# Side-chain swaps in an antibody Fv against a LysR family regulator

Target, a LysR family transcriptional regulator from Enterobacteriaceae: AQQNILALLHTFETAALHMSFTKAATTLSLTQGAVSQRMRSLESMLGFRLFIRMTRKLQLTDEGERLLSVLAFSLKRISDE

Starting Fv: VH: QVQLVQSGAEVKKPGSSVKVSCKASGGSIDSYSVSWVRQAPGQGLEWMGDIAPIFGMTNYAQKFQGRVIITADESSNTAYMELNSLKSEDTAVYYCAKALLDDSDDDLDSGYVGFGIWGQGTMVTVSS VL: DIVLTQTPLSLPVSLGDQASISCRSSQSLLLGDGNNYLHWYLQKPGQSPKLLIYKASNRLSGVPDRFSGSGSGTDFTLKISRVEAEDLGVYFCSQDVTNKYYTFGAGTKLELK

Predicted structure:
């Protein structure tokens, strides 16, 4: 079945801006587990890691940073219009 | 179950280009990335680059930057690797490959790692 | 690039022997999540490579338990407890610790004496 890539990308952007799955979950009215599962699904679809789940913090990979930049630019363009 | 089937062997002259196809079955190519790896005769494996078709994002190994173009066509469920300005040292078997995806087991950390699905390989021979 | 050095390059064995193959990395393959991003493949003559072990020590489903991987950081070992005929071929280690620049060892040929 086709996944909703837009929902996954929105979840990623929220998680990356907070650098916290818990804070993203609160913002999106989801559980932390649901955010984590969405991120695994997105990474599976992309074939590479977006996050490194370090002890007591998240870190974006270089690919995660690149994706976030693209998403932030696209959303800013839409918002400006 | 995903399978990758590649186009047939090719013989090319130096300075020309080759475009190898990799058709996916058992799943949509817009659901995962595809990598290209080559192996010169009697040599080891060399990763060339990849594409995530749903975004058009590509990554290329520095050695191939400027000579390789990796594309995907969702309508035909096929990825392509084009290598330009061919030299005799580009004689190799070219593989497409997909990383192992395990979305059924929450005990695993992220990281579909390692290439679990490979095409059968395409021999490209570059000779004058 | 991260260089992976395999030893030995050729490993002659008799069936039933234990085999041990080393892979050493020019940089640590351990990330902050506690995983080593080092993988092992077998390539039989005329075939595509087949993934055996991922993240240093995890056997892919369907890989016999006579295969085991170990090591951390820069030094890794693949062991085969009792070599069978179907195990003959070339073994490669690979890494993707940086996510996007996979590199491979030169290979170790497991062959009959």
């Amino acid at each position: 079945a086709q996944q909703n890539i837009l929902a996954l990308l929105h979840t990623f952007e929220t998680a990356a801006l907070h650098m916290s799955f818990t804070k993203a979950a609160t913002t999106l009215s989801l559980t932390q587990g649901a955010v984590s599962q969405r991120m695994r699904s997105l990474e599976s679809m992309l074939g590479f890691r977006l996050f490194i789940r370090m002890t007591r913090k998240l870190q974006l990979t270089d690919e995660g940073e690149r994706l976030l930049s693209v998403l932030a630019f696209s959303l800013k363009r839409i918002s400006d219009e | 179950q995903v399978q990758l089937v590649q186009s047939g062997a090719e013989v090319k002259k130096p300075g020309s280009s080759v475009k190898v196809s990799c058709k996916a079955s058992g799943g949509s190519i817009d659901s995962y990335s595809v990598s290209w790896v080559r192996q010169a005769p009697g040599q080891g494996l060399e990763w060339m680059g990849d594409i995530a078709p749903i975004f058009g994002m590509t990554n290329y190994a520095q050695k191939f930057q400027g000579r390789v173009i990796i594309t995907a066509d969702e309508s035909s469920n096929t990825a392509y690797m084009e290598l330009n300005s061919l030299k005799s040292e580009d004689t190799a078997v070219y593989y497409c490959a997909k990383a192992l995806l395990d979305d059924s087991d929450d005990d695993l950390d992220s990281g579909y790692v390692g290439f679990g699905i490979w095409g059968q390989g395409t021999m490209v021979t570059v000779s004058s | 690039d991260i260089v992976l050095t395999q030893t030995p390059l050729s490993l002659p064995v008799s069936l039933g022997d234990q085999a041990s193959i080393s892979c050493r990395s020019s940089q640590s393959l351990l990330l902050g999540d506690g995983n080593n991003y080092l993988h092992w493949y077998l390539q039989k003559p005329g075939q595509s490579p087949k993934l055996l072990i991922y993240k240093a020590s995890n056997r892919l489903s369907g890989v016999p338990d006579r295969f085991s991987g170990s090591g951390s950081g820069t030094d890794f070992t693949l062991k085969i407890s009792r070599v069978e005929a179907e195990d003959l071929g070339v073994y490669f280690c690979s890494q993707d610790v940086t996510n996007k620049y996979y590199t491979f060892g030169a290979g170790t040929k497991l062959e009959l004496k």

In the starting complex, the heavy chain rests on target Ile5, Ser44, Met45 and Leu46 and reaches Arg53. The light chain surrounds target Arg49, also meeting Phe48, Ile52 and Glu63. Antibody residues are marked heavy or light and numbered sequentially along each chain; unmarked residues are the target's.

All structures and binding outcomes here are computed, not measured.

## Heavy Ser33→Ile + light Thr98→Lys

Q: Heavy Ser33 grazes Met45, Leu46 and Gly47, while light Thr98 skims Arg49 and Glu63. Do these swaps enhance predicted binding?

A: No, it is diminished, and the mutant has no reliable placement. Either larger side chain may crowd the interface.

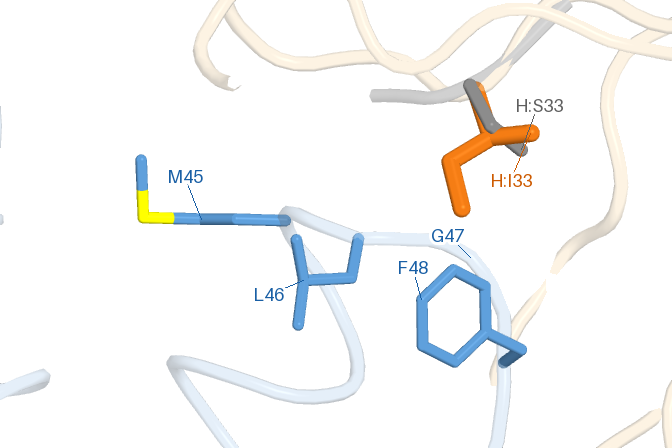
Heavy Ser33→Ile overlaid on the earlier pose, with the old side chain gray, the new one orange, and target Met45, Leu46, Gly47 and Phe48 blue. In every panel, a dashed line is a polar contact in that particular model; the description keeps to bonds found in a majority of the models.

## Heavy Asn59→Arg + light Tyr37→Asn

Q: Heavy Asn59 has no lasting contact, and light Tyr37 lies against Arg49. Would this mutant improve on the start?

A: No, it is a predicted setback, with an uncertain pose. Losing the aromatic ring beside Arg49 could contribute.

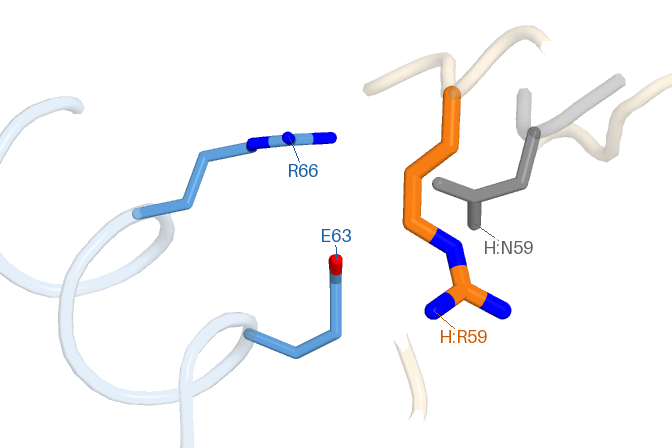
Heavy Asn59→Arg with target Glu63 and Arg66.

## Light Asn99→Val

Q: Light Asn99, in CDR-L3, touches Phe48 and hydrogen-bonds to Glu63 and Arg49, including the latter's backbone. Does valine retain, exceed or fall short of the start's predicted binding?

A: It falls short, and no dependable pose emerges. Valine's side chain cannot hydrogen-bond, which likely matters here.

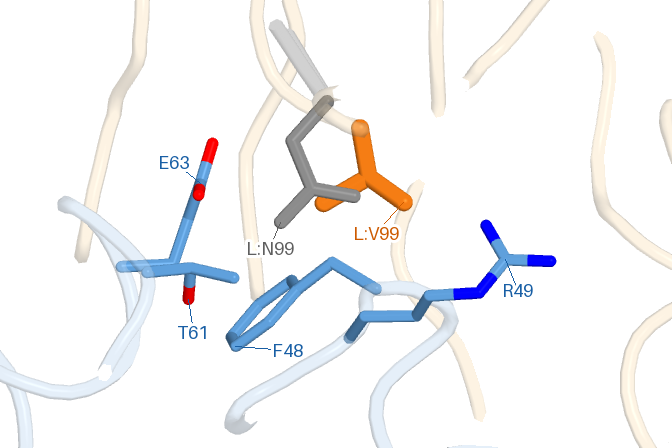
Light Asn99→Val with target Phe48, Arg49 and Glu63.

## Heavy Ser31→Ile + heavy Phe55→Tyr

Q: Heavy Ser31 brushes Ser44 and Met45, and heavy Phe55 just reaches Leu9. Is modelled binding enhanced?

A: No, it is diminished, and the pose is unclear. These faint contacts do not explain why.

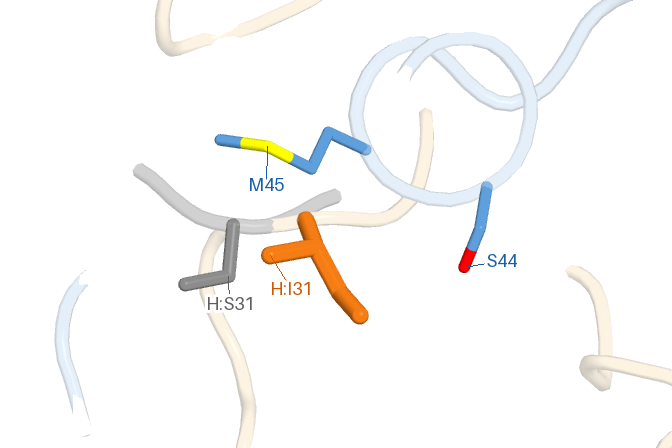
Heavy Ser31→Ile overlaid on the earlier pose, with target Ser44 and Met45.

## Light Asn99→Thr

Q: Light Asn99 bridges Arg49 and Glu63. Would threonine, also polar, improve on it?

A: No, the prediction is a setback, without a settled pose. One hydroxyl probably cannot replace an amide that donates and accepts hydrogen bonds through separate atoms.

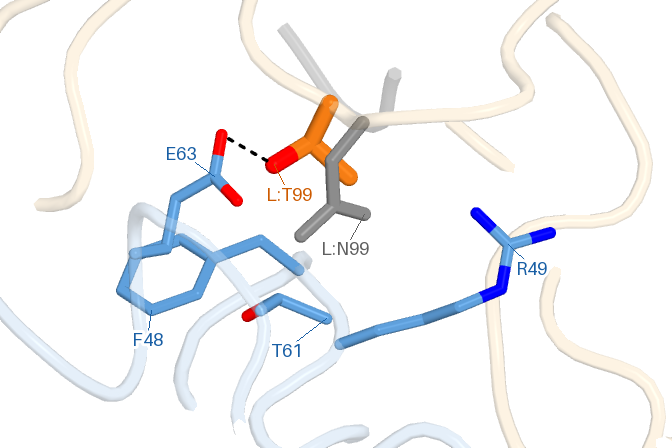
Light Asn99→Thr with target Phe48, Arg49 and Glu63.

## Heavy Ser33→Val + light Gly32→Leu

Q: Heavy Ser33 skirts Met45 through Gly47, and light Gly32 grazes Ile52 and Met54. How does this mutant's predicted binding compare with the start's?

A: It falls short, with no trustworthy placement. One or both positions may need to stay small.

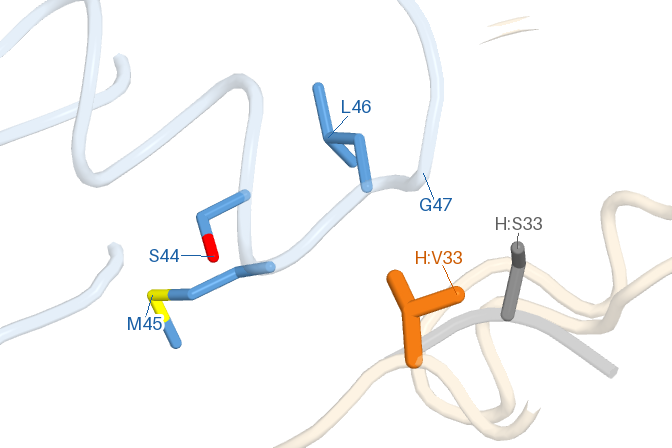
Heavy Ser33→Val with target Ser44 through Gly47.

## Light Tyr37→Asp + light Asn99→Trp

Q: Both original residues hold Arg49, and light Asn99 also meets Phe48 and Glu63. Do the swaps enhance computed binding?

A: No, it is diminished, and the pose is unresolved. A new negative charge apparently cannot compensate for disturbing two partners of Arg49.

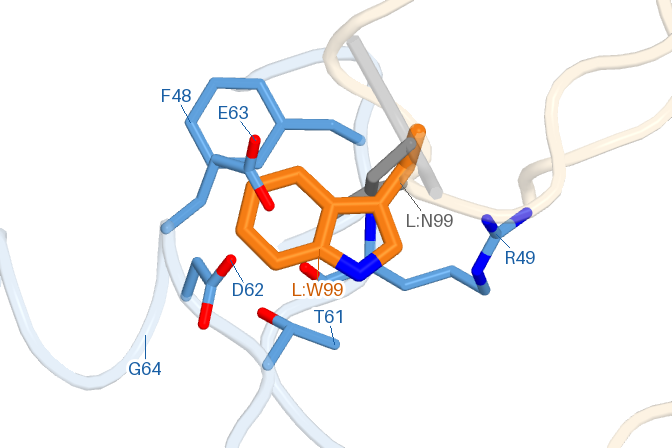
Light Asn99→Trp overlaid on the earlier pose, with target Phe48, Arg49 and Glu63.

## Heavy Ser110→Tyr + light Asn99→Thr

Q: Heavy Ser110 hydrogen-bonds to Arg53, as light Asn99 does to Arg49 and Glu63. Would this pair be an improvement?

A: No, it is a predicted setback, again without a clear pose. The threonine already loses alone, so the tyrosine's effect is unknown.

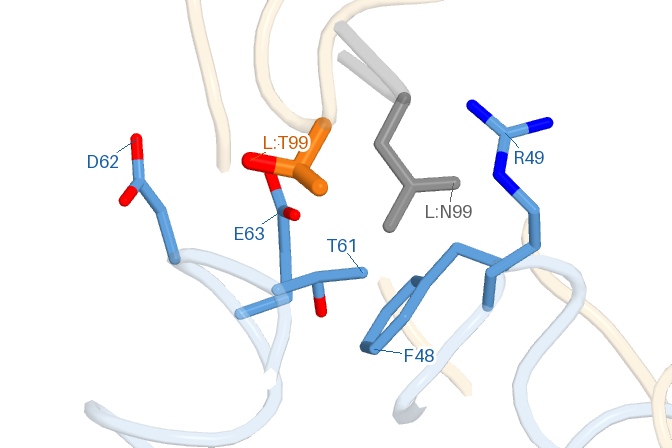
Light Asn99→Thr overlaid on the earlier pose, with target Phe48, Arg49 and Glu63.

## Heavy Thr58→Glu + light Tyr102→Asn

Q: Heavy Thr58 lacks a steady partner, and light Tyr102 brushes Gly47. Does the mutant match, exceed or trail the start in modelled binding?

A: It trails and cannot be placed reliably. The contacts offer no explanation.

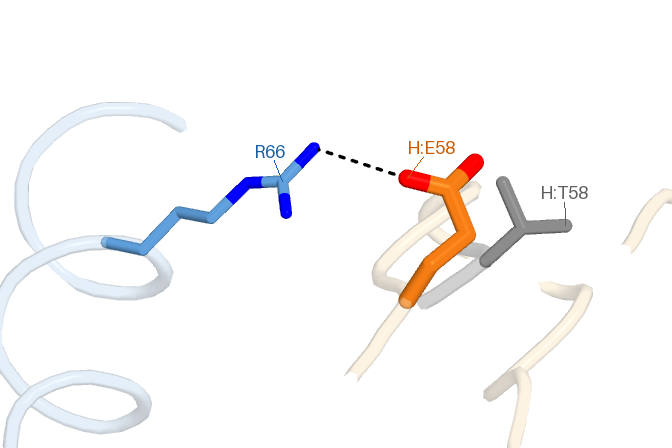
Heavy Thr58→Glu with target Arg66.

## Heavy Tyr112→Leu

Q: Heavy Tyr112, in CDR-H3, lightly touches Ser44. Does leucine enhance predicted binding?

A: Yes, and this becomes the best design so far. Leucine packs against Ser44 and Phe48, suggesting that a smaller, branched hydrophobic side chain fits better than the ring.

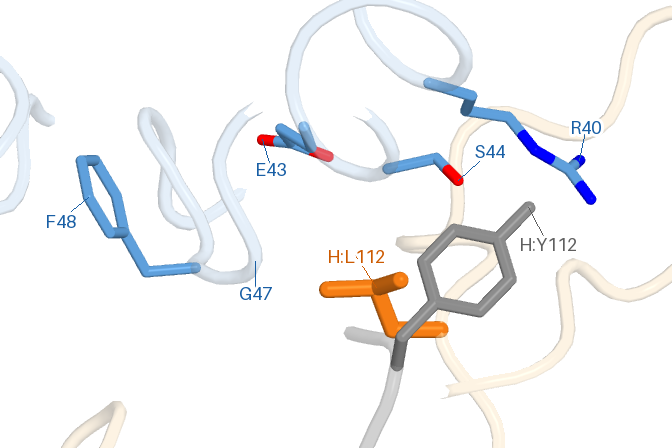
Heavy Tyr112→Leu with target Glu43, Ser44 and Phe48.

## Heavy Ser33→Asp + heavy Ile54→Tyr

Q: Heavy Ser33 now forms backbone-to-backbone hydrogen bonds with Ser44 and Met45, and heavy Ile54 rests on Ile5. Would these swaps improve the best design so far?

A: No, they bring a large predicted setback and an uncertain pose. Aspartate may sit badly near backbone carbonyls, or tyrosine may crowd Ile5.

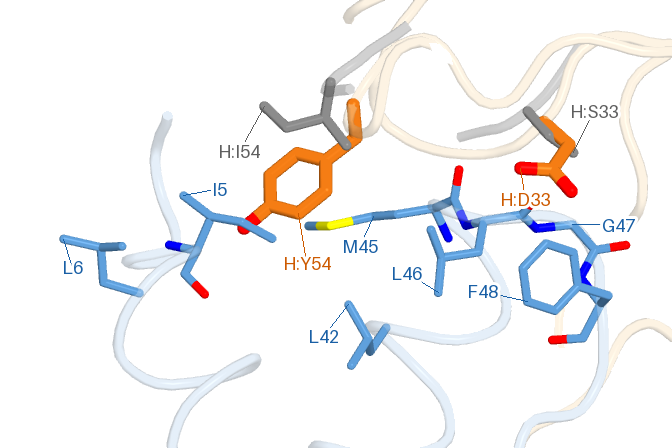
Heavy Ser33→Asp + heavy Ile54→Tyr overlaid on the earlier pose, with target Ile5, Met45 and Leu46.

## Light Asn99→Tyr

Q: Light Asn99 still touches Phe48 and bonds to Glu63 and the Arg49 backbone. Does tyrosine retain, exceed or fall short of the current predicted binding?

A: It falls short, with no convincing placement. Like valine and threonine, it probably cannot reproduce the amide's bonding geometry.

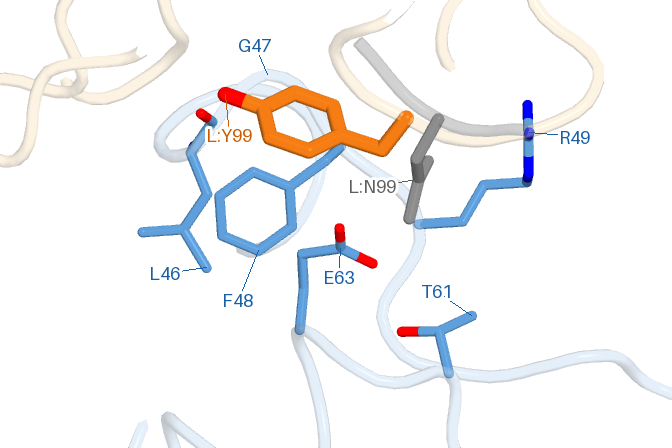
Light Asn99→Tyr overlaid on the earlier pose, with target Phe48, Arg49 and Glu63.

## Heavy Tyr32→Phe + light Lys100→Leu

Q: Heavy Tyr32 skims Ser44 and Met45, while light Lys100 sits near the similarly charged Arg66. Is predicted binding enhanced?

A: Yes, greatly, and both swaps are kept. Light Leu100 packs against Phe48, heavy Phe32 keeps the same faint contacts, and heavy Phe55 gains Leu42. Trading charge repulsion for hydrophobic contact is a plausible reason, though neither swap is tested alone.

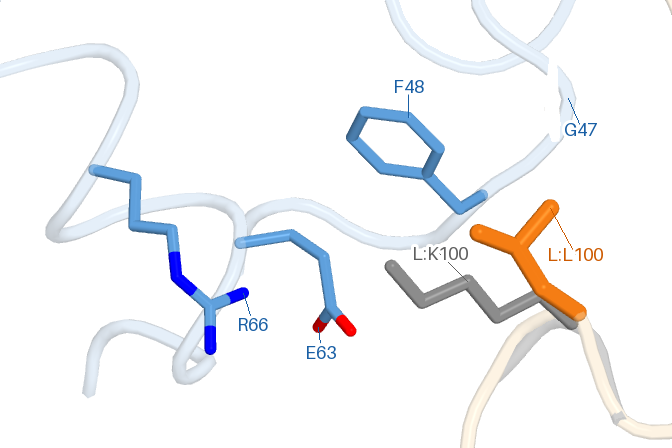
Light Lys100→Leu with target Phe48, Glu63 and Arg66.

## Light Asn99→Ile + light Leu100→Phe

Q: Both original residues lean on Phe48, and light Asn99 bonds to Arg49 and Glu63. Would this mutant improve on the best design so far?

A: No, it is a large predicted setback. Both positions keep their packing partners, but the asparagine's hydrogen bonds vanish, as does the one from light Val97's backbone to Arg49. Packing alone seems insufficient, although the phenylalanine may share the blame.

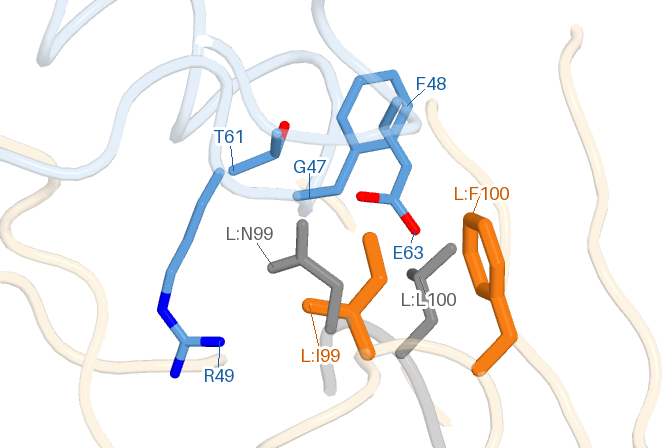
Light Asn99→Ile + light Leu100→Phe with target Phe48, Arg49 and Glu63.

## Light Leu31→Tyr + light Leu100→Ile

Q: Light Leu31, in CDR-L1, grazes Arg49, and light Leu100 contacts Phe48. Does the mutant match, exceed or trail the best design so far in predicted binding?

A: It exceeds it and is carried forward. Light Tyr31 lies against Arg49 and Ile52, light Ile100 meets Phe48 and Glu63, and heavy Leu108 gains Thr55. Broader packing from either swap could be responsible.

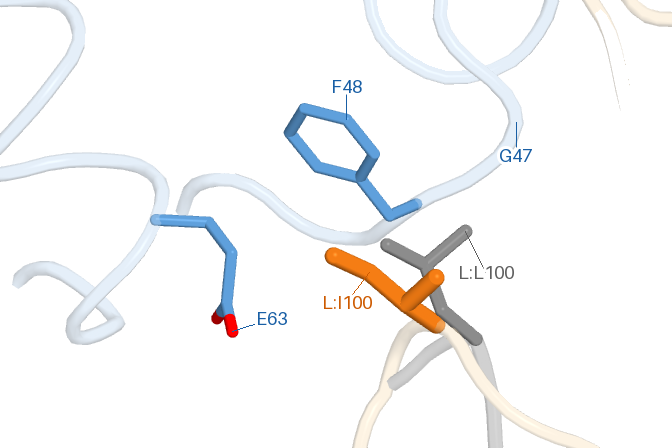
Light Leu100→Ile with target Gly47, Phe48 and Glu63.

## Light Tyr37→Ser + light Ile100→Glu

Q: Light Tyr37 flanks Arg49, and light Ile100 touches Phe48 and Glu63. Do these swaps enhance modelled binding?

A: No, it is sharply diminished. The serine hydrogen-bonds to Arg49 and the glutamate still touches Phe48. However, heavy Ser104 and heavy Asp107 lose hydrogen bonds to Arg40 and Gln32, respectively, and heavy Leu112 trades Glu43 for Gly47. Lost aromatic packing or repulsion from Glu63 may be the cause.

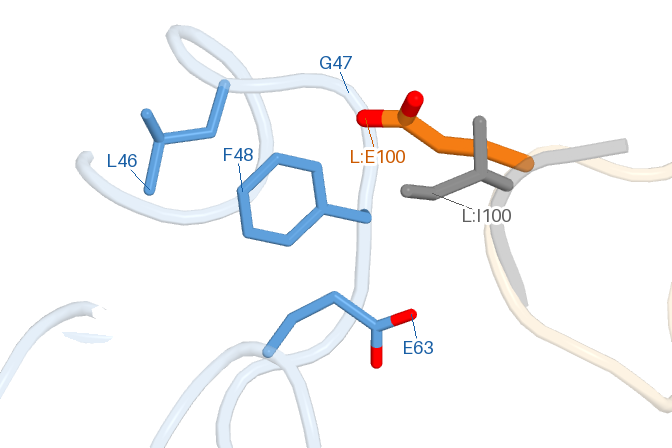
Light Ile100→Glu with target Phe48 and Glu63.

## Heavy Tyr32→Phe + heavy Tyr112→Leu + light Leu31→Tyr + light Lys100→Ile

The best design overall carries these swaps and is predicted to bind far better than the start: VH: QVQLVQSGAEVKKPGSSVKVSCKASGGSIDSFSVSWVRQAPGQGLEWMGDIAPIFGMTNYAQKFQGRVIITADESSNTAYMELNSLKSEDTAVYYCAKALLDDSDDDLDSGLVGFGIWGQGTMVTVSS VL: DIVLTQTPLSLPVSLGDQASISCRSSQSLLYGDGNNYLHWYLQKPGQSPKLLIYKASNRLSGVPDRFSGSGSGTDFTLKISRVEAEDLGVYFCSQDVTNIYYTFGAGTKLELK

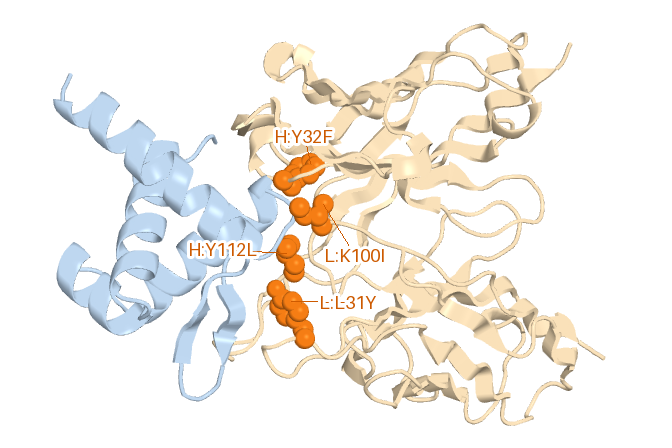
The final complex, with the target pale blue, the antibody pale orange and side chains that differ from the start as orange spheres.

The predictions favor a binder that encloses target Arg49 with a salt bridge from light Asp96, a backbone hydrogen bond from light Val97, and the rings of light Tyr31 and light Tyr37. The amide of light Asn99 ties Arg49 to Glu63, and every mutant replacing it fares worse.

Around Phe48, they favor medium-sized aliphatic side chains, as in heavy Leu112 and light Ile100. Heavy Ala52, heavy Ile54, heavy Phe55 and heavy Met57 cover the hydrophobic helical surface around Ile5 and Leu46. Small heavy Ser33 bonds backbone to backbone with Ser44, and the CDR-H3 backbone holds Arg40.

On the less direct evidence of paired swaps, the predictions argue against either charge at light position 100, removing the ring of light Tyr37, and adding bulk or negative charge at heavy position 33.